# Reading substitutions in a nanobody against an N4 Gp49/Sf6 Gp66 family protein

The target is an N4 Gp49/Sf6 Gp66 family protein, possibly a single domain of it. Its binding site spans a strand, a neighbouring helical surface and nearby loops.

Target sequence: MKLPAEFKPNTEIQEMMEELGCTGKRVKPQDIVDRIEEIDFQTVTLAGNKFMYCGIKMKGGFVVVGKPATCIDPENWRDQIGRQVSFNNTFEEIYKLEAYRKMSA

Starting binder, a 117-residue nanobody: QVQLQESGGGLVQPGGSLRLSCAASGSLSGFFEVGWYRQAPGKQRELVAAIVLRGRPDYADSVKGRFTISRDNAKNTVYLQMNSLKPEDTAVYYCTANRILSMDQYWGQGTQVTVSS

The two are predicted to dock like this:
Amino acid sequence: MKLPAEFKPNTEIQEMMEELGCTGKRVKPQDIVDRIEEIDFQTVTLAGNKFMYCGIKMKGGFVVVGKPATCIDPENWRDQIGRQVSFNNTFEEIYKLEAYRKMSA
Amino acid sequence: QVQLQESGGGLVQPGGSLRLSCAASGSLSGFFEVGWYRQAPGKQRELVAAIVLRGRPDYADSVKGRFTISRDNAKNTVYLQMNSLKPEDTAVYYCTANRILSMDQYWGQGTQVTVSS
């Protein structure tokens, strides 16, 4: 089964794939959520810009950190947006790892 | 669609306590972040408290140590325990929730909290 050309590793993409009948070996977002043990964030300043990293600890102790959320203008920074964006980025990395695990087992 | 309904607001004297509840019409386990905002007359809405899935709560500096957010996914309910209330806490309080992997945010209709002698 082939993912759409404009892959988007969020719930909306998964819902579109289900509507198209692409339900074989694919990874569902809830399967990943059920395996999350802990979610944590840290915001750092690098080269004058804010970056928020999201770490997700999976059952078994493996930790994934994806692309950070960033905003060049500090006055536009909002922690809530940073949390959502950094979480989504890290979740995308987990999606790839879970897809590999299922296909390689 | 998720509907959020706040309750527990009212009139209280300075130093008093209130516990706000937010009932969700759907499962909160599908939500990344839930939280509370407030808006006083003539002011912009401000974040009061937020808690992410399997994460630590975040609070506005003005309420740290006095307010506690919690979520009960089994009861599909978010709580805000408000202690040591001050007149400056007077506002309409709104419950919010964000779905996992979405930028969509759901809002309740609000509950009035008034702190006055």
């Amino acid at each position: 089964m082939k993912l759409p050309a404009e892959f988007k590793p969020n719930t909306e993409i998964q819902e579109m794939m289900e509507e198209l009948g692409c339900t074989g070996k694919r990874v569902k977002p809830q399967d990943i959520v059920d395996r999350i043990e802990e979610i944590d964030f840290q915001t750092v300043t690098l080269a004058g810009n804010k970056f928020m990293y999201c770490g997700i600890k999976m059952k078994g102790g493996f930790v994934v950190v994806g692309k950070p959320a960033t905003c060049i203008d500090p006055e536009n920074w909002r922690d809530q947006i940073g949390r959502q964006v950094s979480f989504n980025n890290t979740f995308e990395e987990i999606y790839k790892l879970e897809a590999y695990r299922k296909m390689s087992a | 669609q998720v509907q959020l309904q706040e309750s527990g607001g009212g009139l209280v004297q300075p130093g008093g306590s209130l516990r706000l509840s937010c009932a969700a019409s759907g499962s909160l386990s599908g939500f990344f972040e839930v939280g509370w905002y407030r808006q006083a007359p003539g002011k912009q809405r401000e974040l009061v408290a937020a808690i992410v899935l399997r994460g630590r709560p975040d609070y506005a500096d003005s309420v740290k140590g006095r307010f506690t957010i919690s979520r009960d996914n089994a009861k599909n309910t978010v709580y805000l325990q408000m202690n040591s209330l001050k007149p400056e806490d007077t506002a309409v309080y709104y419950c919010t929730a964000n779905r996992i992997l979405s930028m969509d945010q759901y809002w309740g209709q609000g509950t009035q909290v008034t702190v006055s002698s």

Both chains are numbered sequentially, without an antibody numbering scheme. All structures and binding effects here are computed, not measured, and may be mistaken.

At the start, the binder's CDR2 loop lies along target residues 36 to 41, while CDR1 and CDR3 meet the helix around target Gln84. Binder Glu33 and Asp58 form salt bridges with target Arg83. Each candidate is made from the running best and compared with it.

## L101I

What happens when this CDR3 leucine becomes its isomer?

Result: Predicted binding is about the same. Binder Leu101 packs against target Asn88 and Phe91. Isoleucine keeps Phe91, reaches Ile13 and hydrogen-bonds to Asn88 through its backbone. Either greasy shape seems acceptable, and the starting design stays.

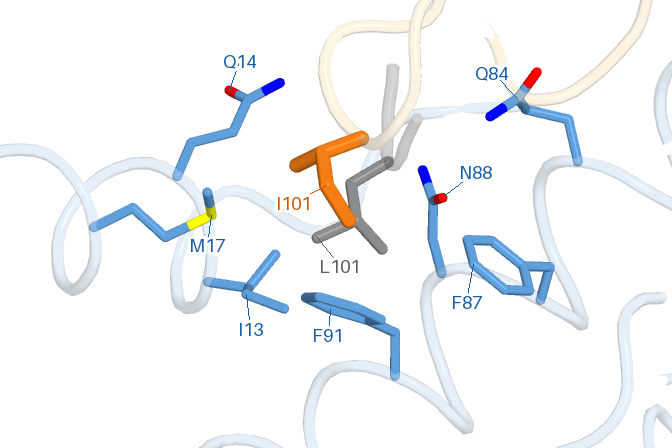
L101I near target Ile13, Asn88 and Phe91, with the old side chain gray, the new one orange and target residues blue. In every panel, a dashed line is a polar contact in that particular model; only those that persist from model to model count as bonds in the text.

## V52T

How does CDR2 respond to a hydroxyl in place of a methyl?

Result: Predicted binding is much weaker. Binder Val52 rests against target Phe41, while the threonine candidate has no reliable pose. Burying a polar group beside that ring may be costly. Valine stays.

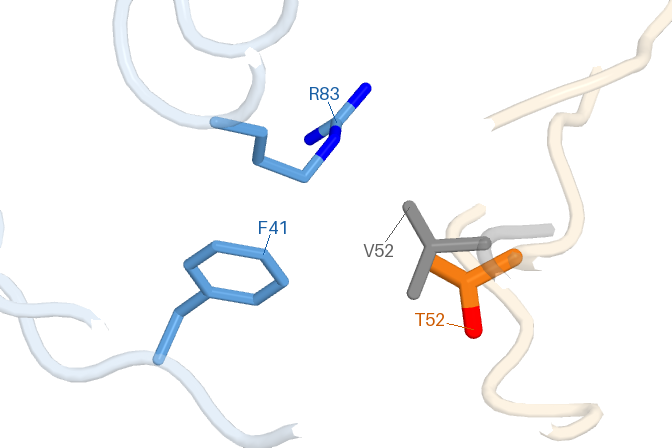
V52T, laid onto the earlier design's pose, near target Phe41 and Arg83.

## F32D

What does swapping a CDR1 ring for an acid do?

Result: Binding is predicted to weaken. Binder Phe32 nestles among target Phe41, Arg83, Gln84 and Phe87; with aspartate, the complex cannot be placed confidently. Despite the nearby arginine, this spot probably favors nonpolar bulk, and phenylalanine remains.

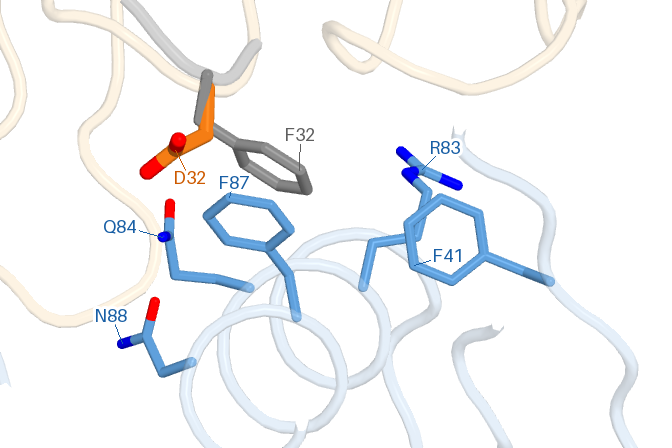
F32D, overlaid on the earlier design's pose, among target Phe41, Arg83, Gln84 and Phe87.

## G55Y + L101I

What follows from adding a CDR2 ring along with the CDR3 isoleucine?

Result: Predicted binding is stronger, making this the running best. Binder Gly55 only grazes target Ile39, whereas tyrosine lies against Asp40 and Phe41. Binder Ile101 touches target Ile13, Pro29 and Phe91. Since L101I alone changed little, the tyrosine's added surface is the likelier cause.

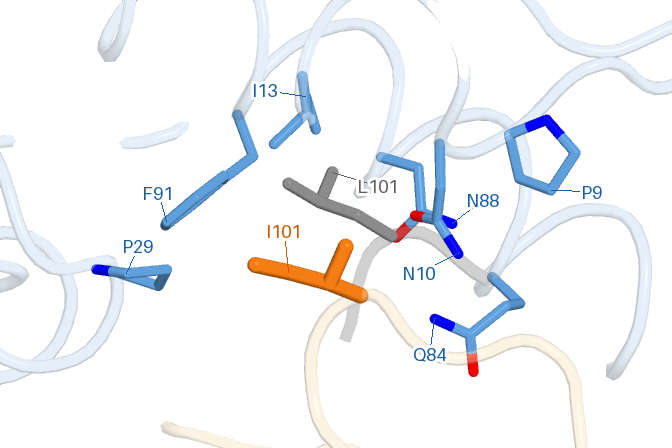
L101I near target Ile13, Pro29, Asn88 and Phe91.

## F32W + D58H

How does a larger CDR1 ring fare with a histidine in CDR2?

Result: This pair gives much weaker predicted binding and is dropped. No dependable pose emerges. Tryptophan may crowd binder Phe32's niche, and histidine removes the acid that pairs with target Arg83. Either could be responsible.

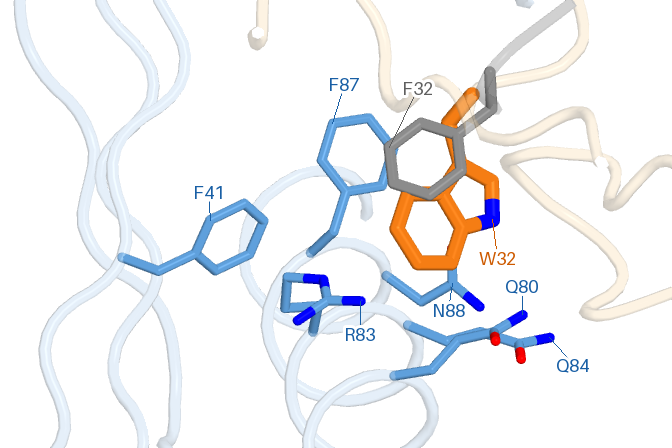
F32W among target Phe41, Arg83, Gln84 and Phe87.

## F32N + Y55F

What if binder position 32 gains an amide while position 55 loses its hydroxyl?

Result: Predicted binding is far weaker, so neither substitution is kept. The pose is uncertain. Asparagine gives up the ring that met target Phe41 and Phe87, but its effect cannot be separated from the change beside target Asp40.

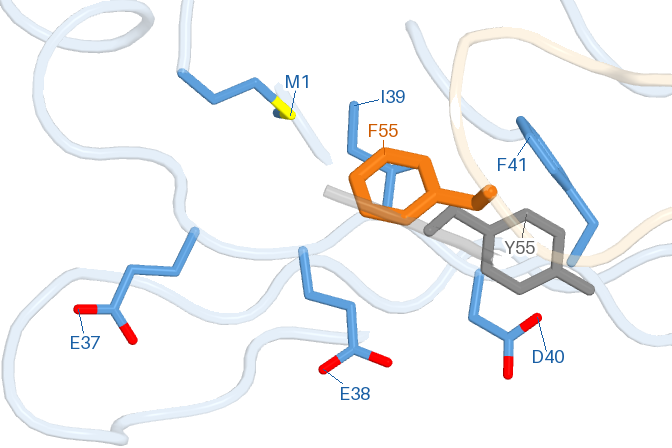
Y55F near target Ile39, Asp40 and Phe41.

## L53F

What does an aromatic ring do at this CDR2 position?

Result: The candidate has stronger predicted binding and becomes the running best. Binder Leu53 touches target Val33, Ile39 and Phe87. Phenylalanine keeps Val33 and trades the others for Ile36, while binder Phe32 and Tyr55 pick up target Ile39. The broad ring plausibly fits this hydrophobic patch better.

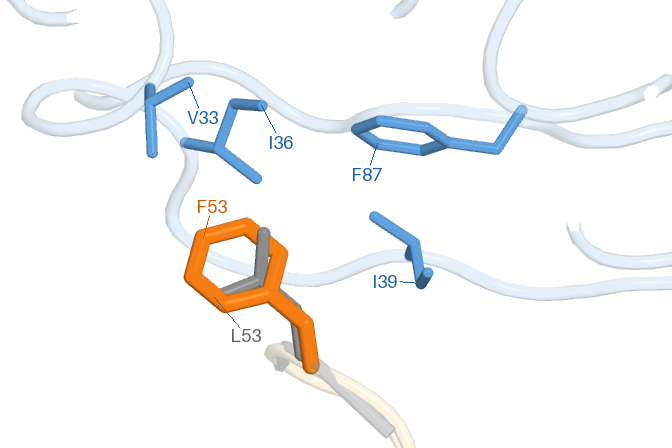
L53F among target Val33, Ile36, Ile39 and Phe87.

## F32Y + I100M

What comes of a hydroxyl on the CDR1 ring plus a flexible CDR3 side chain?

Result: Much weaker binding is predicted, and the pair is discarded. Binder Phe32 and Ile100 both press on target Phe87, with Ile100 also meeting Val33. The candidate has no trustworthy pose. A buried hydroxyl or the loss of isoleucine's branched shape could disturb this cluster.

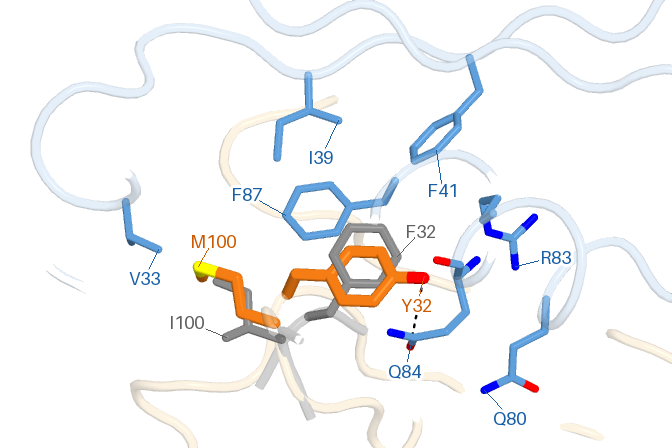
F32Y + I100M around target Val33, Phe41 and Phe87.

## R54F + M103W

How do new aromatics in both CDR2 and CDR3 fare?

Result: Predicted binding becomes much weaker, and the running best stands. Binder Arg54 hydrogen-bonds to the backbone of target Ile36 and lies along Glu37 and Glu38; binder Met103 touches target Val85. Phenylalanine seems ill suited to that acidic stretch, though without a credible pose tryptophan is also suspect.

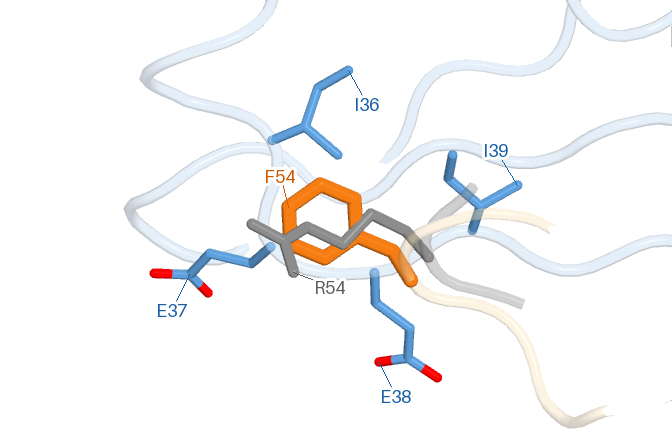
R54F beside target Ile36, Glu37, Glu38 and Ile39.

## Y55G

What happens if binder position 55 returns to glycine?

Result: Predicted binding is weaker, so tyrosine stays. Packing against target Ile39, Asp40 and Phe41 shrinks to a light touch on Ile39. A new salt bridge from binder Arg56 to target Asp40 apparently cannot compensate. This reversal isolates the tyrosine's contribution.

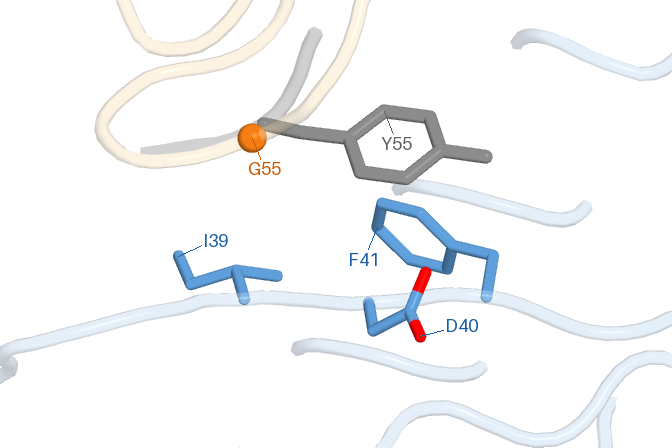
Y55G beside target Ile39, Asp40 and Phe41.

## R99S

What does shortening a CDR3 arginine to serine change?

Result: Predicted binding holds about level, and arginine is retained. Both residues hydrogen-bond to target Gln84 through their backbone, which may explain why the side chain matters little.

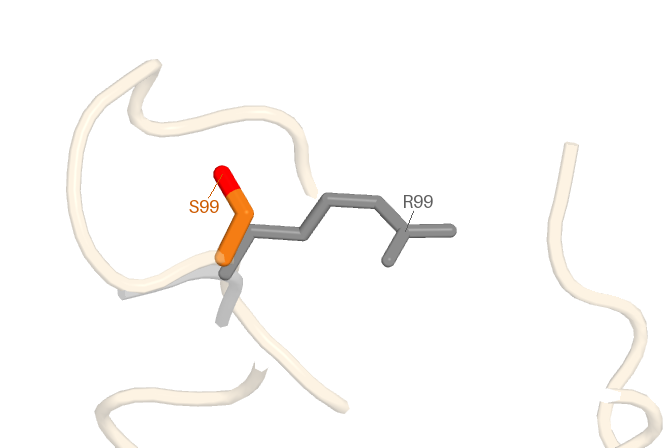
R99S, with no target residue close enough to be drawn.

## R54N + Y55W

How does CDR2 take a short amide next to a larger ring?

Result: The prediction is for much weaker binding, and both are set aside. Binder Asn54 hydrogen-bonds to the backbone of target Glu37 and Ile39 but loses arginine's packing along the strand. Binder Trp55 adds contact with target Arg83 and a hydrogen bond to Asp40. Extra contacts do not ensure a gain, and neither substitution can be singled out.

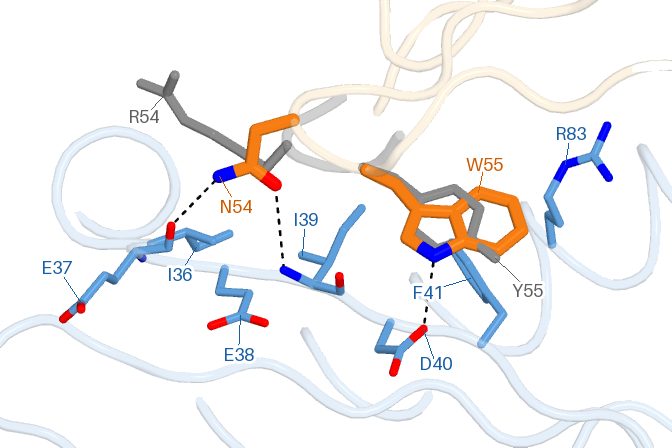
R54N + Y55W along target Ile36 to Phe41, with Arg83 nearby.

## Q105Y

What happens when a CDR3 amide gives way to tyrosine?

Result: Predicted binding grows stronger, giving a new running best. Binder Gln105 hydrogen-bonds to target Gln80, while tyrosine packs against both Gln80 and Gln84. Covering these side chains may be worth more than an exposed hydrogen bond. Binder Ser29 also gains a backbone bond to target Lys2.

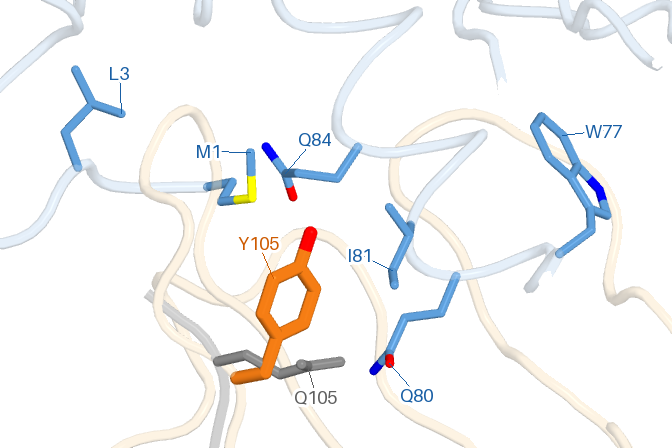
Q105Y near target Gln80 and Gln84.

## S29D + R99L

What do a CDR1 acid and a CDR3 leucine do together?

Result: Predicted binding barely moves, and neither is adopted. Binder Asp29 bonds to the backbone of target Met1, replacing serine's backbone link to Lys2. Binder Leu99 touches target Pro4, as arginine does. These look like even trades.

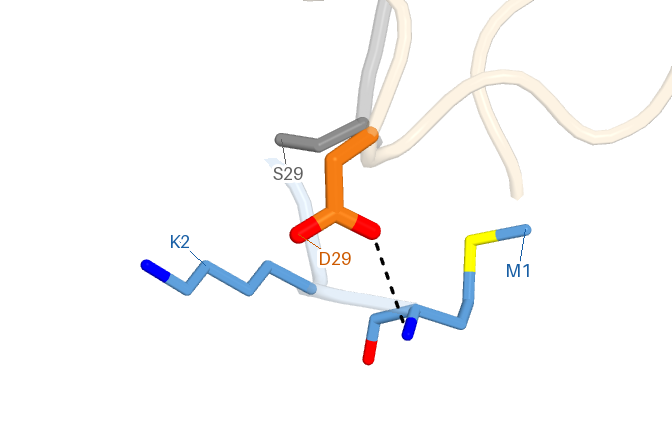
S29D near target Met1 and Lys2.

## F32L

What if binder position 32 stays hydrophobic but loses its ring?

Result: Predicted binding is far weaker, and phenylalanine is kept. Leucine still meets target Gln84 and Phe87 but loses Ile39 and Arg83. Hydrophobicity alone seems insufficient without the ring's reach from helix to strand.

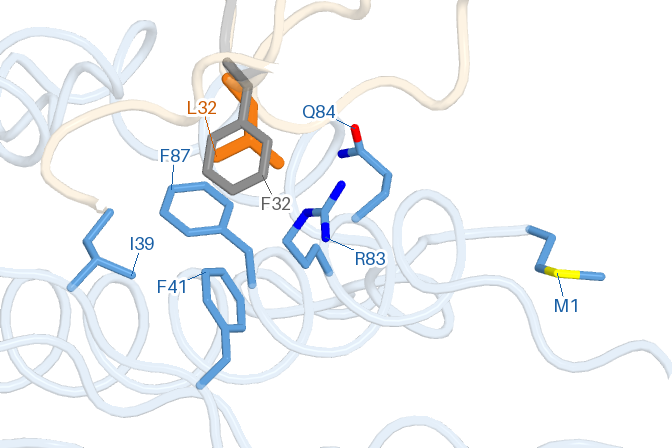
F32L among target Ile39, Arg83, Gln84 and Phe87.

## Y55F

What does removing just this CDR2 hydroxyl do?

Result: Much weaker predicted binding leaves the running best unchanged. The ring shifts from target Asp40 and Phe41 toward Glu37, and binder Arg54 loses its packing on target Ile36, Glu37 and Glu38. The hydroxyl may help orient the loop, though no modelled hydrogen bond explains this.

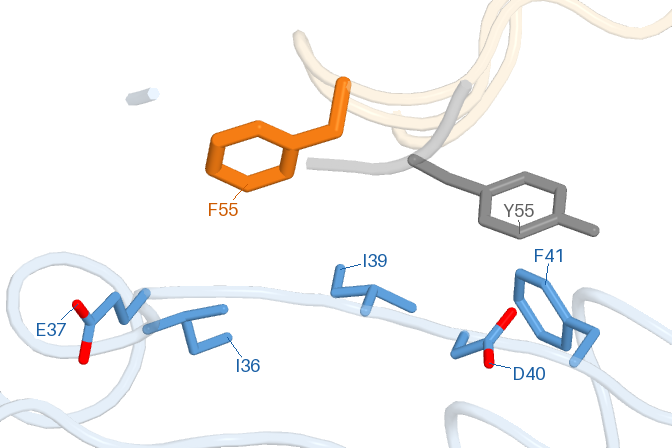
Y55F near target Glu37, Ile39, Asp40 and Phe41.

## What this target wants

The best design overall carries L53F + G55Y + L101I + Q105Y. Its predicted binding is much stronger than the starting design's, with a confidently modelled interface.

Final sequence: QVQLQESGGGLVQPGGSLRLSCAASGSLSGFFEVGWYRQAPGKQRELVAAIVFRYRPDYADSVKGRFTISRDNAKNTVYLQMNSLKPEDTAVYYCTANRIISMDYYWGQGTQVTVSS

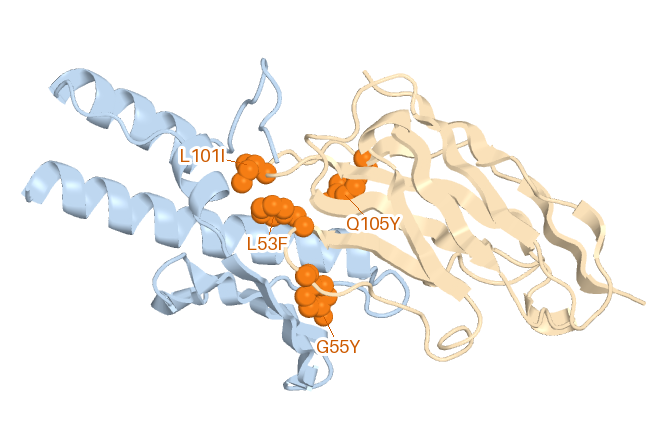
The final complex, with the target pale blue, the binder pale orange and side chains that differ from the start as orange spheres.

The predictions favor four binder aromatics: Phe32 between the target's Ile39 and its helix, Phe53 on target Val33 and Ile36, Tyr55 across target Ile39 to Phe41, and Tyr105 over target Gln80 and Gln84. Binder position 52 prefers valine to threonine, position 101 accepts leucine or isoleucine, and position 99 appears tolerant.

Binder Arg54 along the acidic strand, Asp58 paired with target Arg83 and Ile100 against target Phe87 look worth preserving, although each was changed only alongside another substitution. The predictions most clearly discourage shrinking or charging binder Phe32, making Val52 polar, and stripping Tyr55 of its side chain or even its hydroxyl.